The target was an antitoxin from the Enterobacter cloacae complex.

Target sequence, possibly a single domain: MKSYITVHSCIIGSGNDFEIDYSSDCMHFEKRDKAIKHGLKNQGSDDFNVGVVDDGRLVSLDWMNEVVSSDPDELHKIELAIGLND

Starting nanobody (VHH), numbered sequentially along the chain: QVQLQESGGGLVQAGGSLRLSCAASGNISSYPRFGWYRQAPGKEREFVASINYVDYTDYADSVKGRFTISRDNAKNTVYLQMNSLKPEDTAVYYCAVRTRPPILGGDYFDYWGQGTQVTVSS

Co-folded model of the target and the binder:
Amino acid sequence: MKSYITVHSCIIGSGNDFEIDYSSDCMHFEKRDKAIKHGLKNQGSDDFNVGVVDDGRLVSLDWMNEVVSSDPDELHKIELAIGLND
Amino acid sequence: QVQLQESGGGLVQAGGSLRLSCAASGNISSYPRFGWYRQAPGKEREFVASINYVDYTDYADSVKGRFTISRDNAKNTVYLQMNSLKPEDTAVYYCAVRTRPPILGGDYFDYWGQGTQVTVSS
Repeated sequence: MKSYITVHSCIIGSGNDFEIDYSSDCMHFEKRDKAIKHGLKNQGSDDFNVGVVDDGRLVSLDWMNEVVSSDPDELHKIELAIGLND
Repeated sequence: QVQLQESGGGLVQAGGSLRLSCAASGNISSYPRFGWYRQAPGKEREFVASINYVDYTDYADSVKGRFTISRDNAKNTVYLQMNSLKPEDTAVYYCAVRTRPPILGGDYFDYWGQGTQVTVSS
């Protein structure tokens, strides 16, 4: 069963070396459009993607219905950073 | 595959104003973030301003209150209004775009313009 979350990105650091701090309120939506509306409402100064969650795992990130990442290793790191299964 | 072209640079006296423009080849209304950076001779490129998808803006402390980033989606152009210019603002100014939100290990901005020179005389 798929659900949709918002995954926010904040830049930390300066110069050529920076880190991206990922966060999510981990609110699950049944439809992508509802996650998009939630993300836009709560975006603030960050950027965000919609995260697709399948069976408790983050399986993709997209921006406005276009896939940004489906790399399992990258997604697993983000999954841990946002505490998806805490 | 996004091409950015800056314009509006030039020579201006301290206290003066300039407006930089950044024309984009893609549809800017779909991109999550634009930014302006600058680089003075012998220094590293530094952040100046950014604007995100919902028009929240962020500025370097050194320009806050004097510079304003904006965009006009109809003209497919991003602007930097620079007021109360100081000799320290002398640099090549670059616009940059993020066509997708940032992912681990990547650069924050995907595409960069070639730059426009701004020179502020005392």

Every structure and binding outcome described here was computed rather than measured.

The first step mutated the nanobody's Tyr56 to Thr in CDR2, and predicted binding was far weaker. The tyrosine had rested against Gly44 and Ser45 in a target loop, whereas the variant could not be placed reliably. Threonine was probably too short to cover this flat stretch. The starting design remained the incumbent, the best so far.

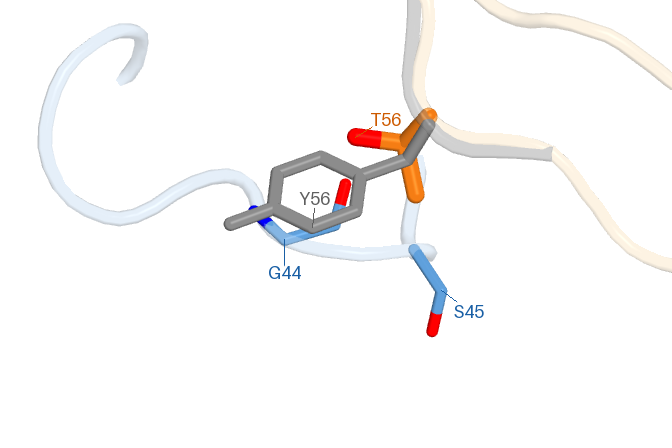
Tyr56 to Thr, overlaid on the earlier pose near target Gly44 and Ser45, with the old side chain gray, the new one orange and target residues blue. These views use one predicted model apiece and draw its polar contacts as dashes; the discussion ignores those that don't recur across predictions.

Pro32 to Val in CDR1, combined with Pro102 to Leu in CDR3, produced a large predicted gain. Val32 kept the contact with target Trp63. Pro102 had lain against target Ser9, Ile20 and Asp47, while Leu102 packed on Ile11, Phe18 and Ile20 and formed backbone hydrogen bonds with Ser9 and Asp47. Leucine offers a longer nonpolar side chain and the backbone NH that proline lacks, which may explain the gain, although neither mutation was tested alone. The nanobody's Arg100 also gained a salt bridge to target Glu66, while Arg33 and Asn52 each lost a hydrogen bond. Both mutations were carried forward.

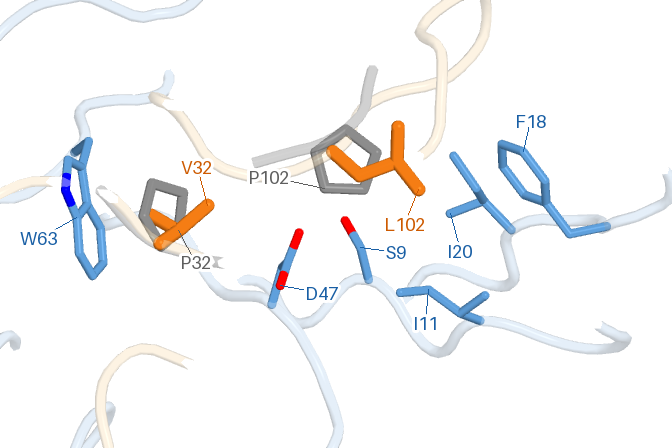
Pro102 to Leu and Pro32 to Val, with target Ser9, Ile11, Phe18, Ile20, Asp47 and Trp63.

The next step paired Ser30 to Asn in CDR1 with Val54 to Ile in CDR2, and ranked far worse. Asn30 preserved the backbone hydrogen bond to target Trp63, and Ile54 added target Gly44 to the existing contact with Gln43. These small changes did not account for the loss, and both mutations were dropped.

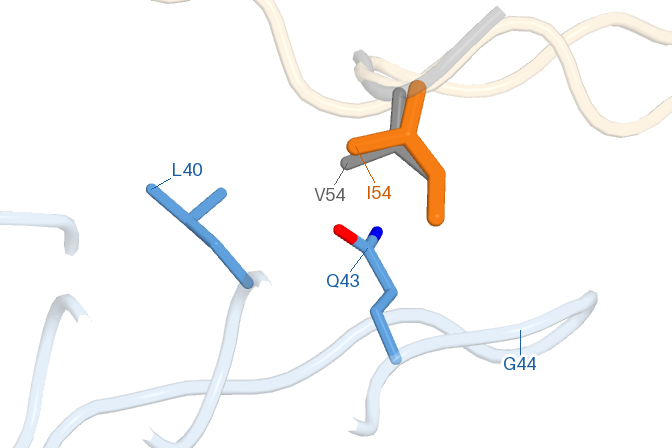
Val54 to Ile beside target Leu40, Gln43 and Gly44.

With Val54 to Ile alone, predicted binding was weaker. Isoleucine touched only Gln43 on the target helix, as valine had, so the extra carbon bought no new contact. The milder loss suggested that Asn30 had added to the penalty in the preceding pair. Val54 stayed.

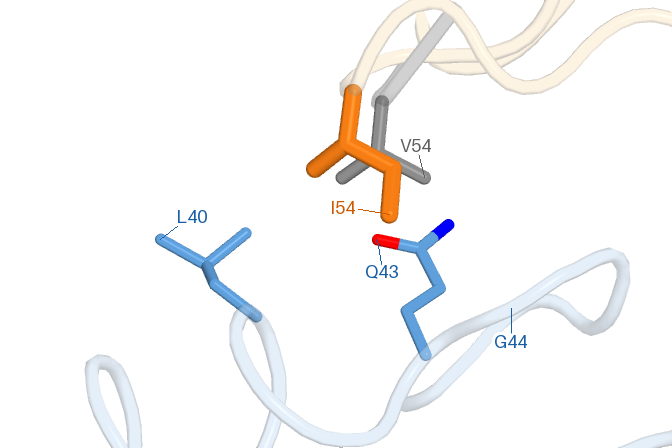
Val54 to Ile, with target Leu40, Gln43 and Gly44.

Arg33 to Pro, Asn52 to Gly and Arg100 to Tyr, one in each CDR, gave a large predicted loss. The mutations removed the side chains responsible for salt bridges to target Asp47 and Glu66 and a hydrogen bond to the Gly44 backbone. No dependable pose emerged, and the loss could not be assigned to any one change. The incumbent stood.

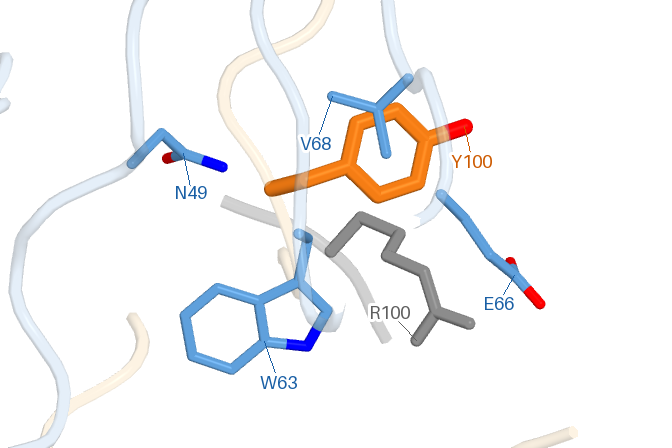
Arg100 to Tyr near target Asn49, Trp63, Glu66 and Val68.

Val54 to Ile together with Leu104 to Arg in CDR3 ranked far worse. Leu104 had packed on target Tyr22 and hydrogen-bonded to it through the backbone. Arg104 instead formed a salt bridge with target Glu74, the backbone bond to Tyr22 passed to the nanobody's Ile103, and Ile54 only grazed target Leu40 and Gln43. The new charge pair apparently did not compensate for a shifted loop, and the variant was discarded.

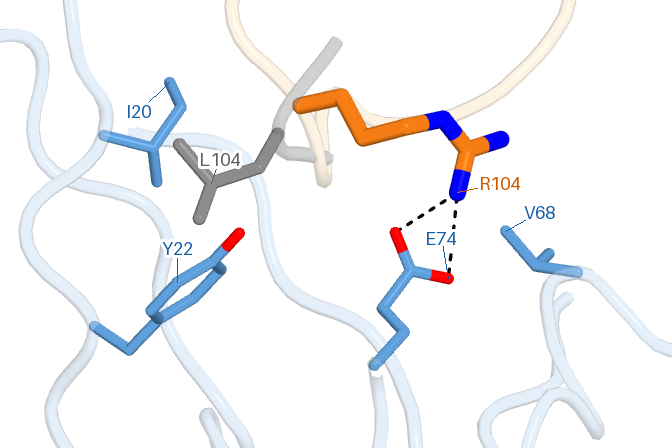
Leu104 to Arg among target Ile20, Tyr22, Val68 and Glu74.

A step combining Asp55 to Gly in CDR2 with Arg100 to Gly and Tyr108 to Arg in CDR3 left predicted binding far weaker. Asp55 had made no persistent contact, but Arg100 had paired with target Glu66 and Tyr108 had covered target Ile11 and Phe18. The variant's placement was uncertain. Added flexibility, a lost charge pair and a new charge beside a nonpolar patch were all plausible causes, and none of the mutations was kept.

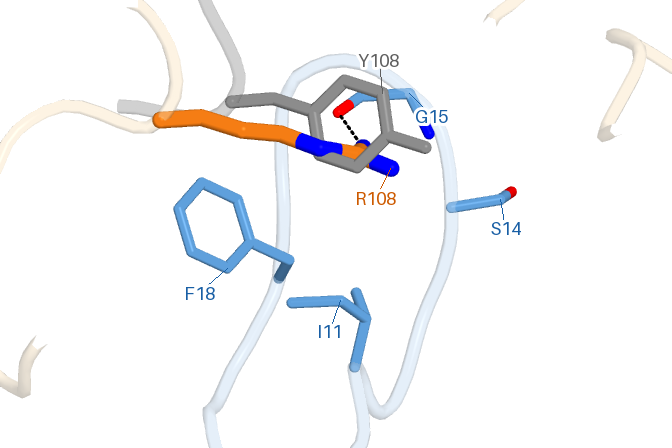
Tyr108 to Arg near target Ile11, Ser14, Gly15 and Phe18.

Reverting Val32 to Pro while mutating Ile103 to Val in CDR3 brought a predicted loss. Pro32 still touched target Trp63, but the shorter Val103 gave up packing on target Val68 and merely brushed Ile20 and Tyr22. The nanobody's Arg33 and Asn52 recovered their earlier hydrogen bonds, while Arg100 lost its salt bridge and Pro101 traded target Asp47 and Phe48 for Val68. Either mutation could have been responsible, and the incumbent was unchanged.

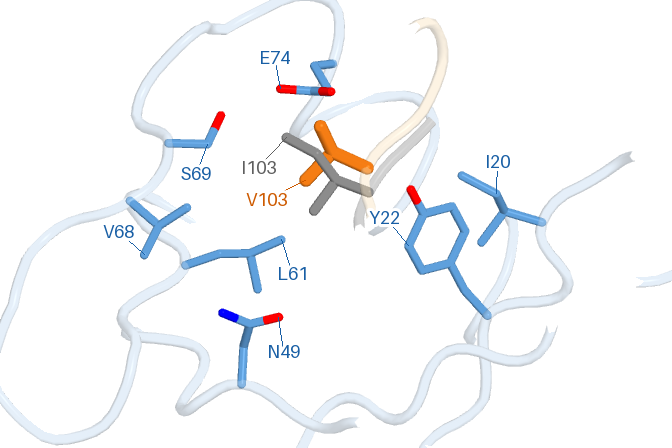
Ile103 to Val, with target Ile20, Tyr22, Leu61 and Val68.

Tyr53 to Ile and Val54 to Ile, neighbors in CDR2, ranked better. Ile53 retained the tyrosine's contacts with target Leu40 and Trp63 but released Met64, which the nanobody's Ser30 now touched. Ile54 extended from target Gln43 to Leu40 and Gly44. Since Ile54 had ranked worse beside tyrosine, the smaller residue at 53 may have let it settle against the helix, or may have supplied the gain itself. The pair entered the incumbent.

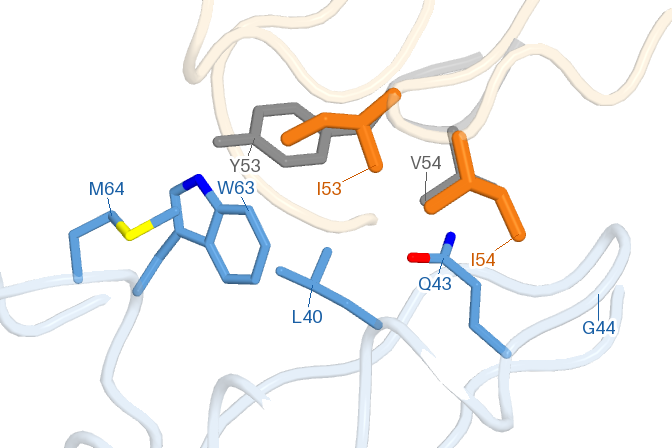
Tyr53 to Ile and Val54 to Ile against target Leu40, Gln43, Gly44, Trp63 and Met64.

Arg33 to Tyr in CDR1, with Arg98 to Lys and Ile103 to Trp in CDR3, caused a large predicted loss. The nanobody adopted a different pose. Lys98 took over the salt bridge to target Asp47 from position 33, while Tyr33 made only marginal contact with target Gln43, as did Trp103 with Ile20 and Val68. The two bulky rings may have fitted the original pose poorly. The variant was set aside.

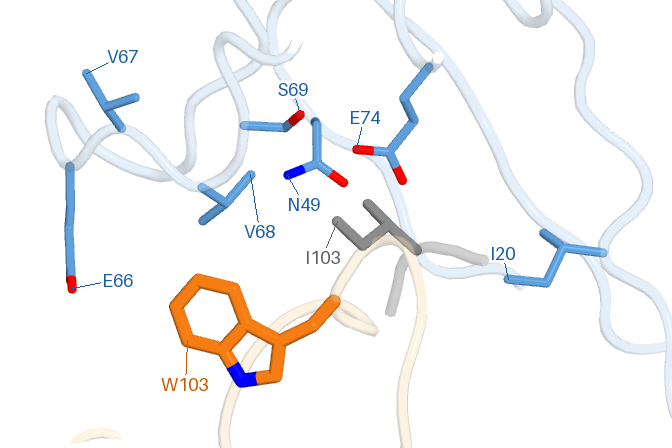
Ile103 to Trp near target Ile20, Asn49, Val68 and Glu74.

Predicted binding was far weaker after Arg100 to Pro and Leu102 to Val in CDR3. Arg100 had engaged target Glu66, Val67 and Val68, and Leu102 had filled the patch formed by Ile11, Phe18 and Ile20. No convincing complex was obtained. Proline cannot reproduce arginine's polar contacts and valine has less reach than leucine, so either could have mattered. Neither was adopted.

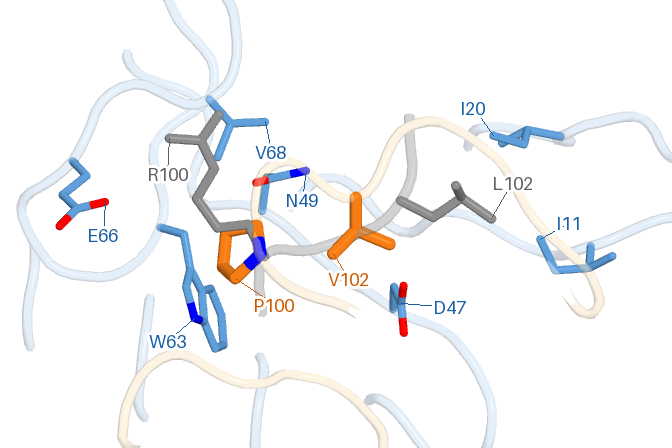
Leu102 to Val and Arg100 to Pro, overlaid on the earlier pose near target Ile11, Ile20, Glu66 and Val68.

The single mutation Arg33 to Ser in CDR1 ranked far worse. Arginine had formed a salt bridge with target Asp47, and with serine the binding mode was unresolved. This implied that a long, positively charged side chain was important beside that acidic part of the target. Arg33 was retained.

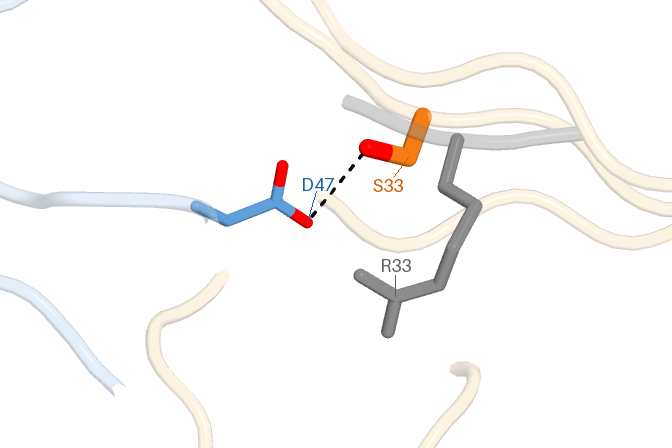
Arg33 to Ser beside target Asp47.

Tyr56 to Arg in CDR2 and Pro101 to Asn in CDR3 together gave a large predicted loss. Tyr56 had covered target Gly44 and Ser45, and Pro101 had nestled among Asp47, Phe48, Asn49 and Trp63. The variant had no well-defined position on the target. Flexible polar side chains were probably poor substitutes for these two rings, and the incumbent kept both.

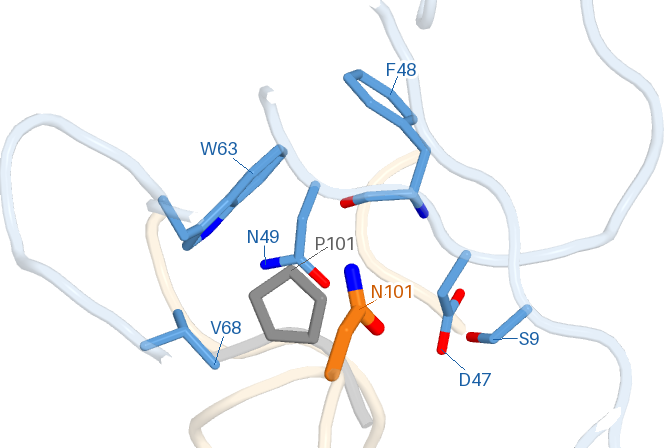
Pro101 to Asn among target Asp47, Phe48, Asn49 and Trp63.

Ile103 to Leu in CDR3 made predicted binding stronger. Isoleucine had packed on target Val68, whereas leucine reached Tyr22 and Leu61. The two residues are isomers, so the gain pointed to shape: branching farther from the backbone apparently suited this nonpolar site. Although the nanobody's Ser30 lost contact with target Met64, the variant became the incumbent.

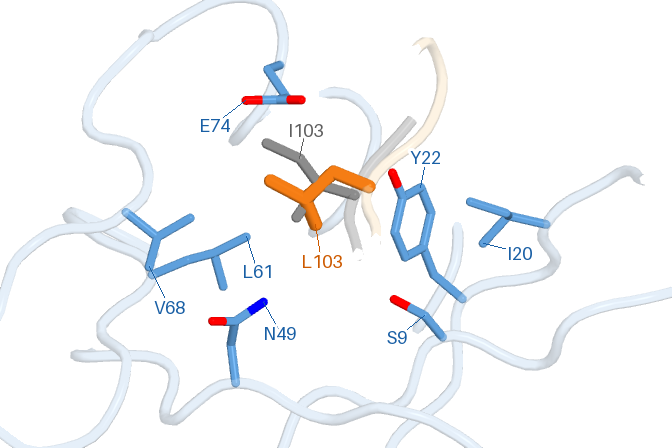
Ile103 to Leu, with target Tyr22, Leu61 and Val68.

Arg33 to Leu in CDR1, with Leu102 to Gln and Leu104 to Arg in CDR3, ranked far worse. The original residues had supplied the salt bridge to target Asp47 and packing on Ile11, Phe18, Ile20 and Tyr22. The new arrangement could not be modelled with confidence. Removing Arg33 had already been costly, and a polar amide at 102 probably suited its nonpolar surroundings poorly. The mutations were not carried forward.

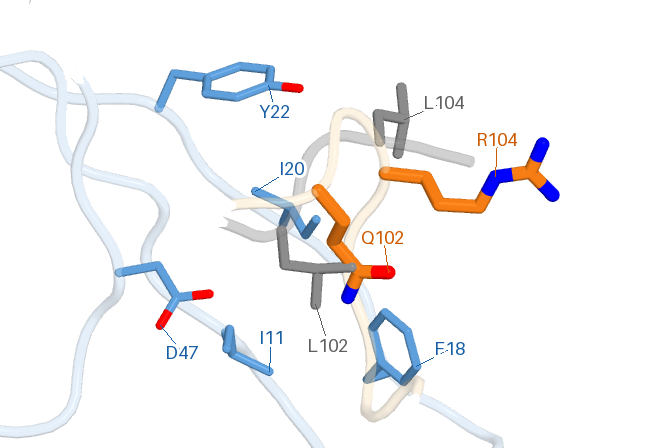
Leu102 to Gln and Leu104 to Arg, overlaid on the earlier pose near target Ile11, Phe18, Ile20, Tyr22 and Asp47.

Ser30 to Asn in CDR1, with Leu104 to Arg and Asp107 to Val in CDR3, yielded a predicted gain. Asn30 kept the backbone bond to target Trp63 and added packing on Met64. Arg104 preserved both interactions with target Tyr22, packed on Ile20 and hydrogen-bonded to its backbone. Position 107 stayed peripheral, grazing target Asn16 instead of Phe18. The nanobody's Arg98 took over the salt bridge to target Asp47 from Arg33, which now bonded to the Ser45 backbone. Arg100 lost target Glu66, and Tyr108 lost Ile11. Asn30 and Arg104 had both appeared in worse-ranked variants, so their value probably depended on the surrounding residues. All three mutations were kept, with none separately credited.

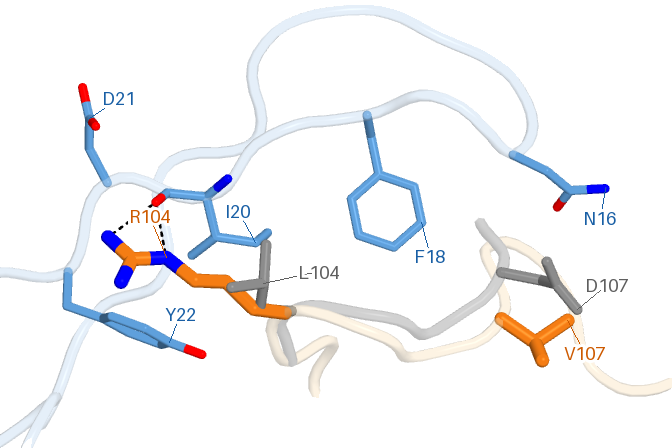
Leu104 to Arg and Asp107 to Val, with target Asn16, Phe18, Ile20 and Tyr22.

Leu103 to His in CDR3 left predicted binding far weaker. Histidine abandoned target Tyr22 and Leu61 and only skimmed Phe18 and Ile20. The nanobody's Leu102 and Arg104 lost their backbone bonds to target Ser9 and Tyr22, suggesting that the polar ring unseated the loop. Arg33 and Arg100 regained their salt bridges as Arg98 lost its own, but this did not compensate. Leu103 stayed.

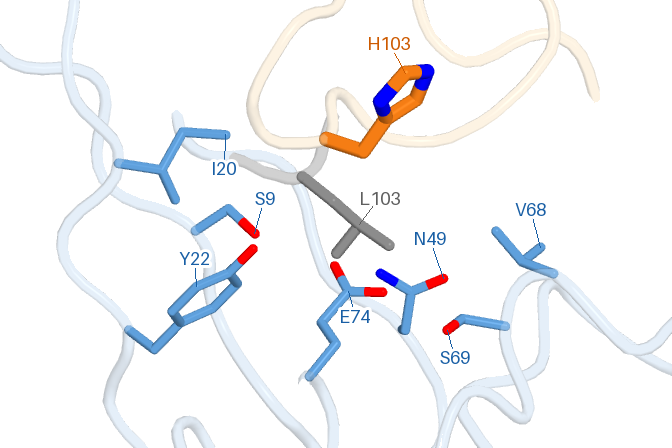
Leu103 to His near target Ser9, Ile20, Tyr22 and Val68.

Asn52 to Arg in CDR2, with Arg98 to Tyr and Leu102 to Asp in CDR3, ranked far worse. Asn52 had bonded to the target's Gly44 backbone, Arg98 had paired with Asp47, and Leu102 had occupied the nonpolar patch. No reliable pose was found. A carboxylate beside that patch and near Asp47 was likely unfavorable, though its effect was not isolated. The incumbent was retained.

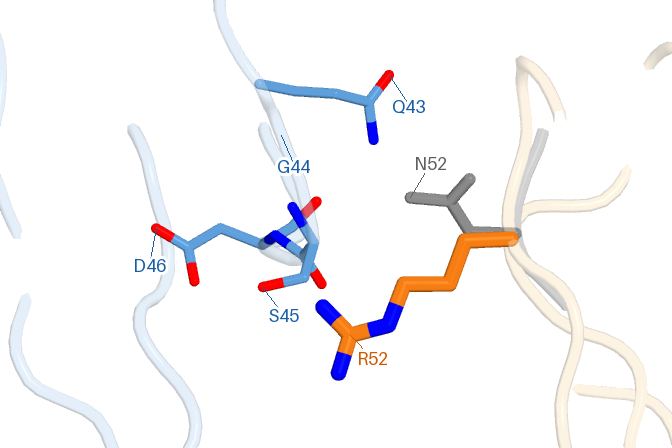
Asn52 to Arg, overlaid on the earlier pose near target Gln43, Gly44, Ser45 and Asp46.

The best design overall ranked far better than the start and had a confidently predicted interface. It carried Ser30 to Asn, Pro32 to Val, Tyr53 to Ile, Val54 to Ile, Pro102 to Leu, Ile103 to Leu, Leu104 to Arg and Asp107 to Val.

Final sequence: QVQLQESGGGLVQAGGSLRLSCAASGNISNYVRFGWYRQAPGKEREFVASINIIDYTDYADSVKGRFTISRDNAKNTVYLQMNSLKPEDTAVYYCAVRTRPLLRGGVYFDYWGQGTQVTVSS

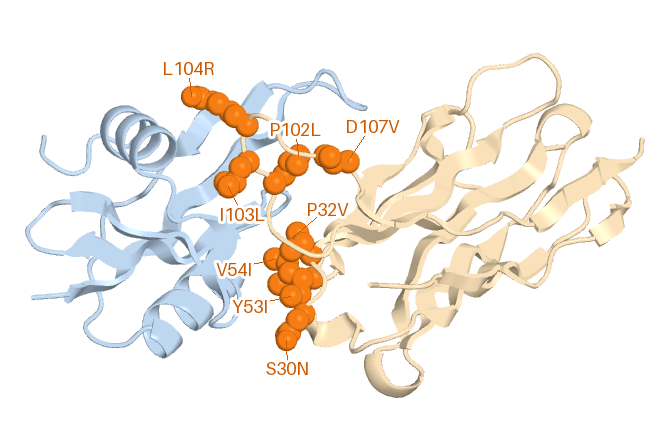
The final complex, with the target pale blue, the nanobody pale orange and side chains that differ from the start as orange spheres.

The predictions favored a CDR3 with a nonpolar center: Pro101 against target Phe48 and Trp63, Leu102 on Ile11, Phe18 and Ile20, and Leu103 on Tyr22 and Leu61. Backbone hydrogen bonds from nanobody positions 102 and 104 tied this loop to the target's strands, flanked by Arg100 on target Val68 and Tyr108 on Phe18. Around the target's Gly44 to Asp47 segment, they favored the aromatic Tyr56, the hydrogen-bonding Asn52 and positive charge from Arg33 and Arg98. Aliphatic residues at 32, 53 and 54 covered target Trp63 and Leu40.

The clearest changes to avoid were small polar residues at 33 or 56, histidine at 103, and isoleucine at 54 while tyrosine remained at 53. Shorter or polar replacements for Leu102 also ranked worse, though only in combinations. Overall, the predictions favored well-fitted nonpolar packing and intact backbone hydrogen bonds over additional salt bridges.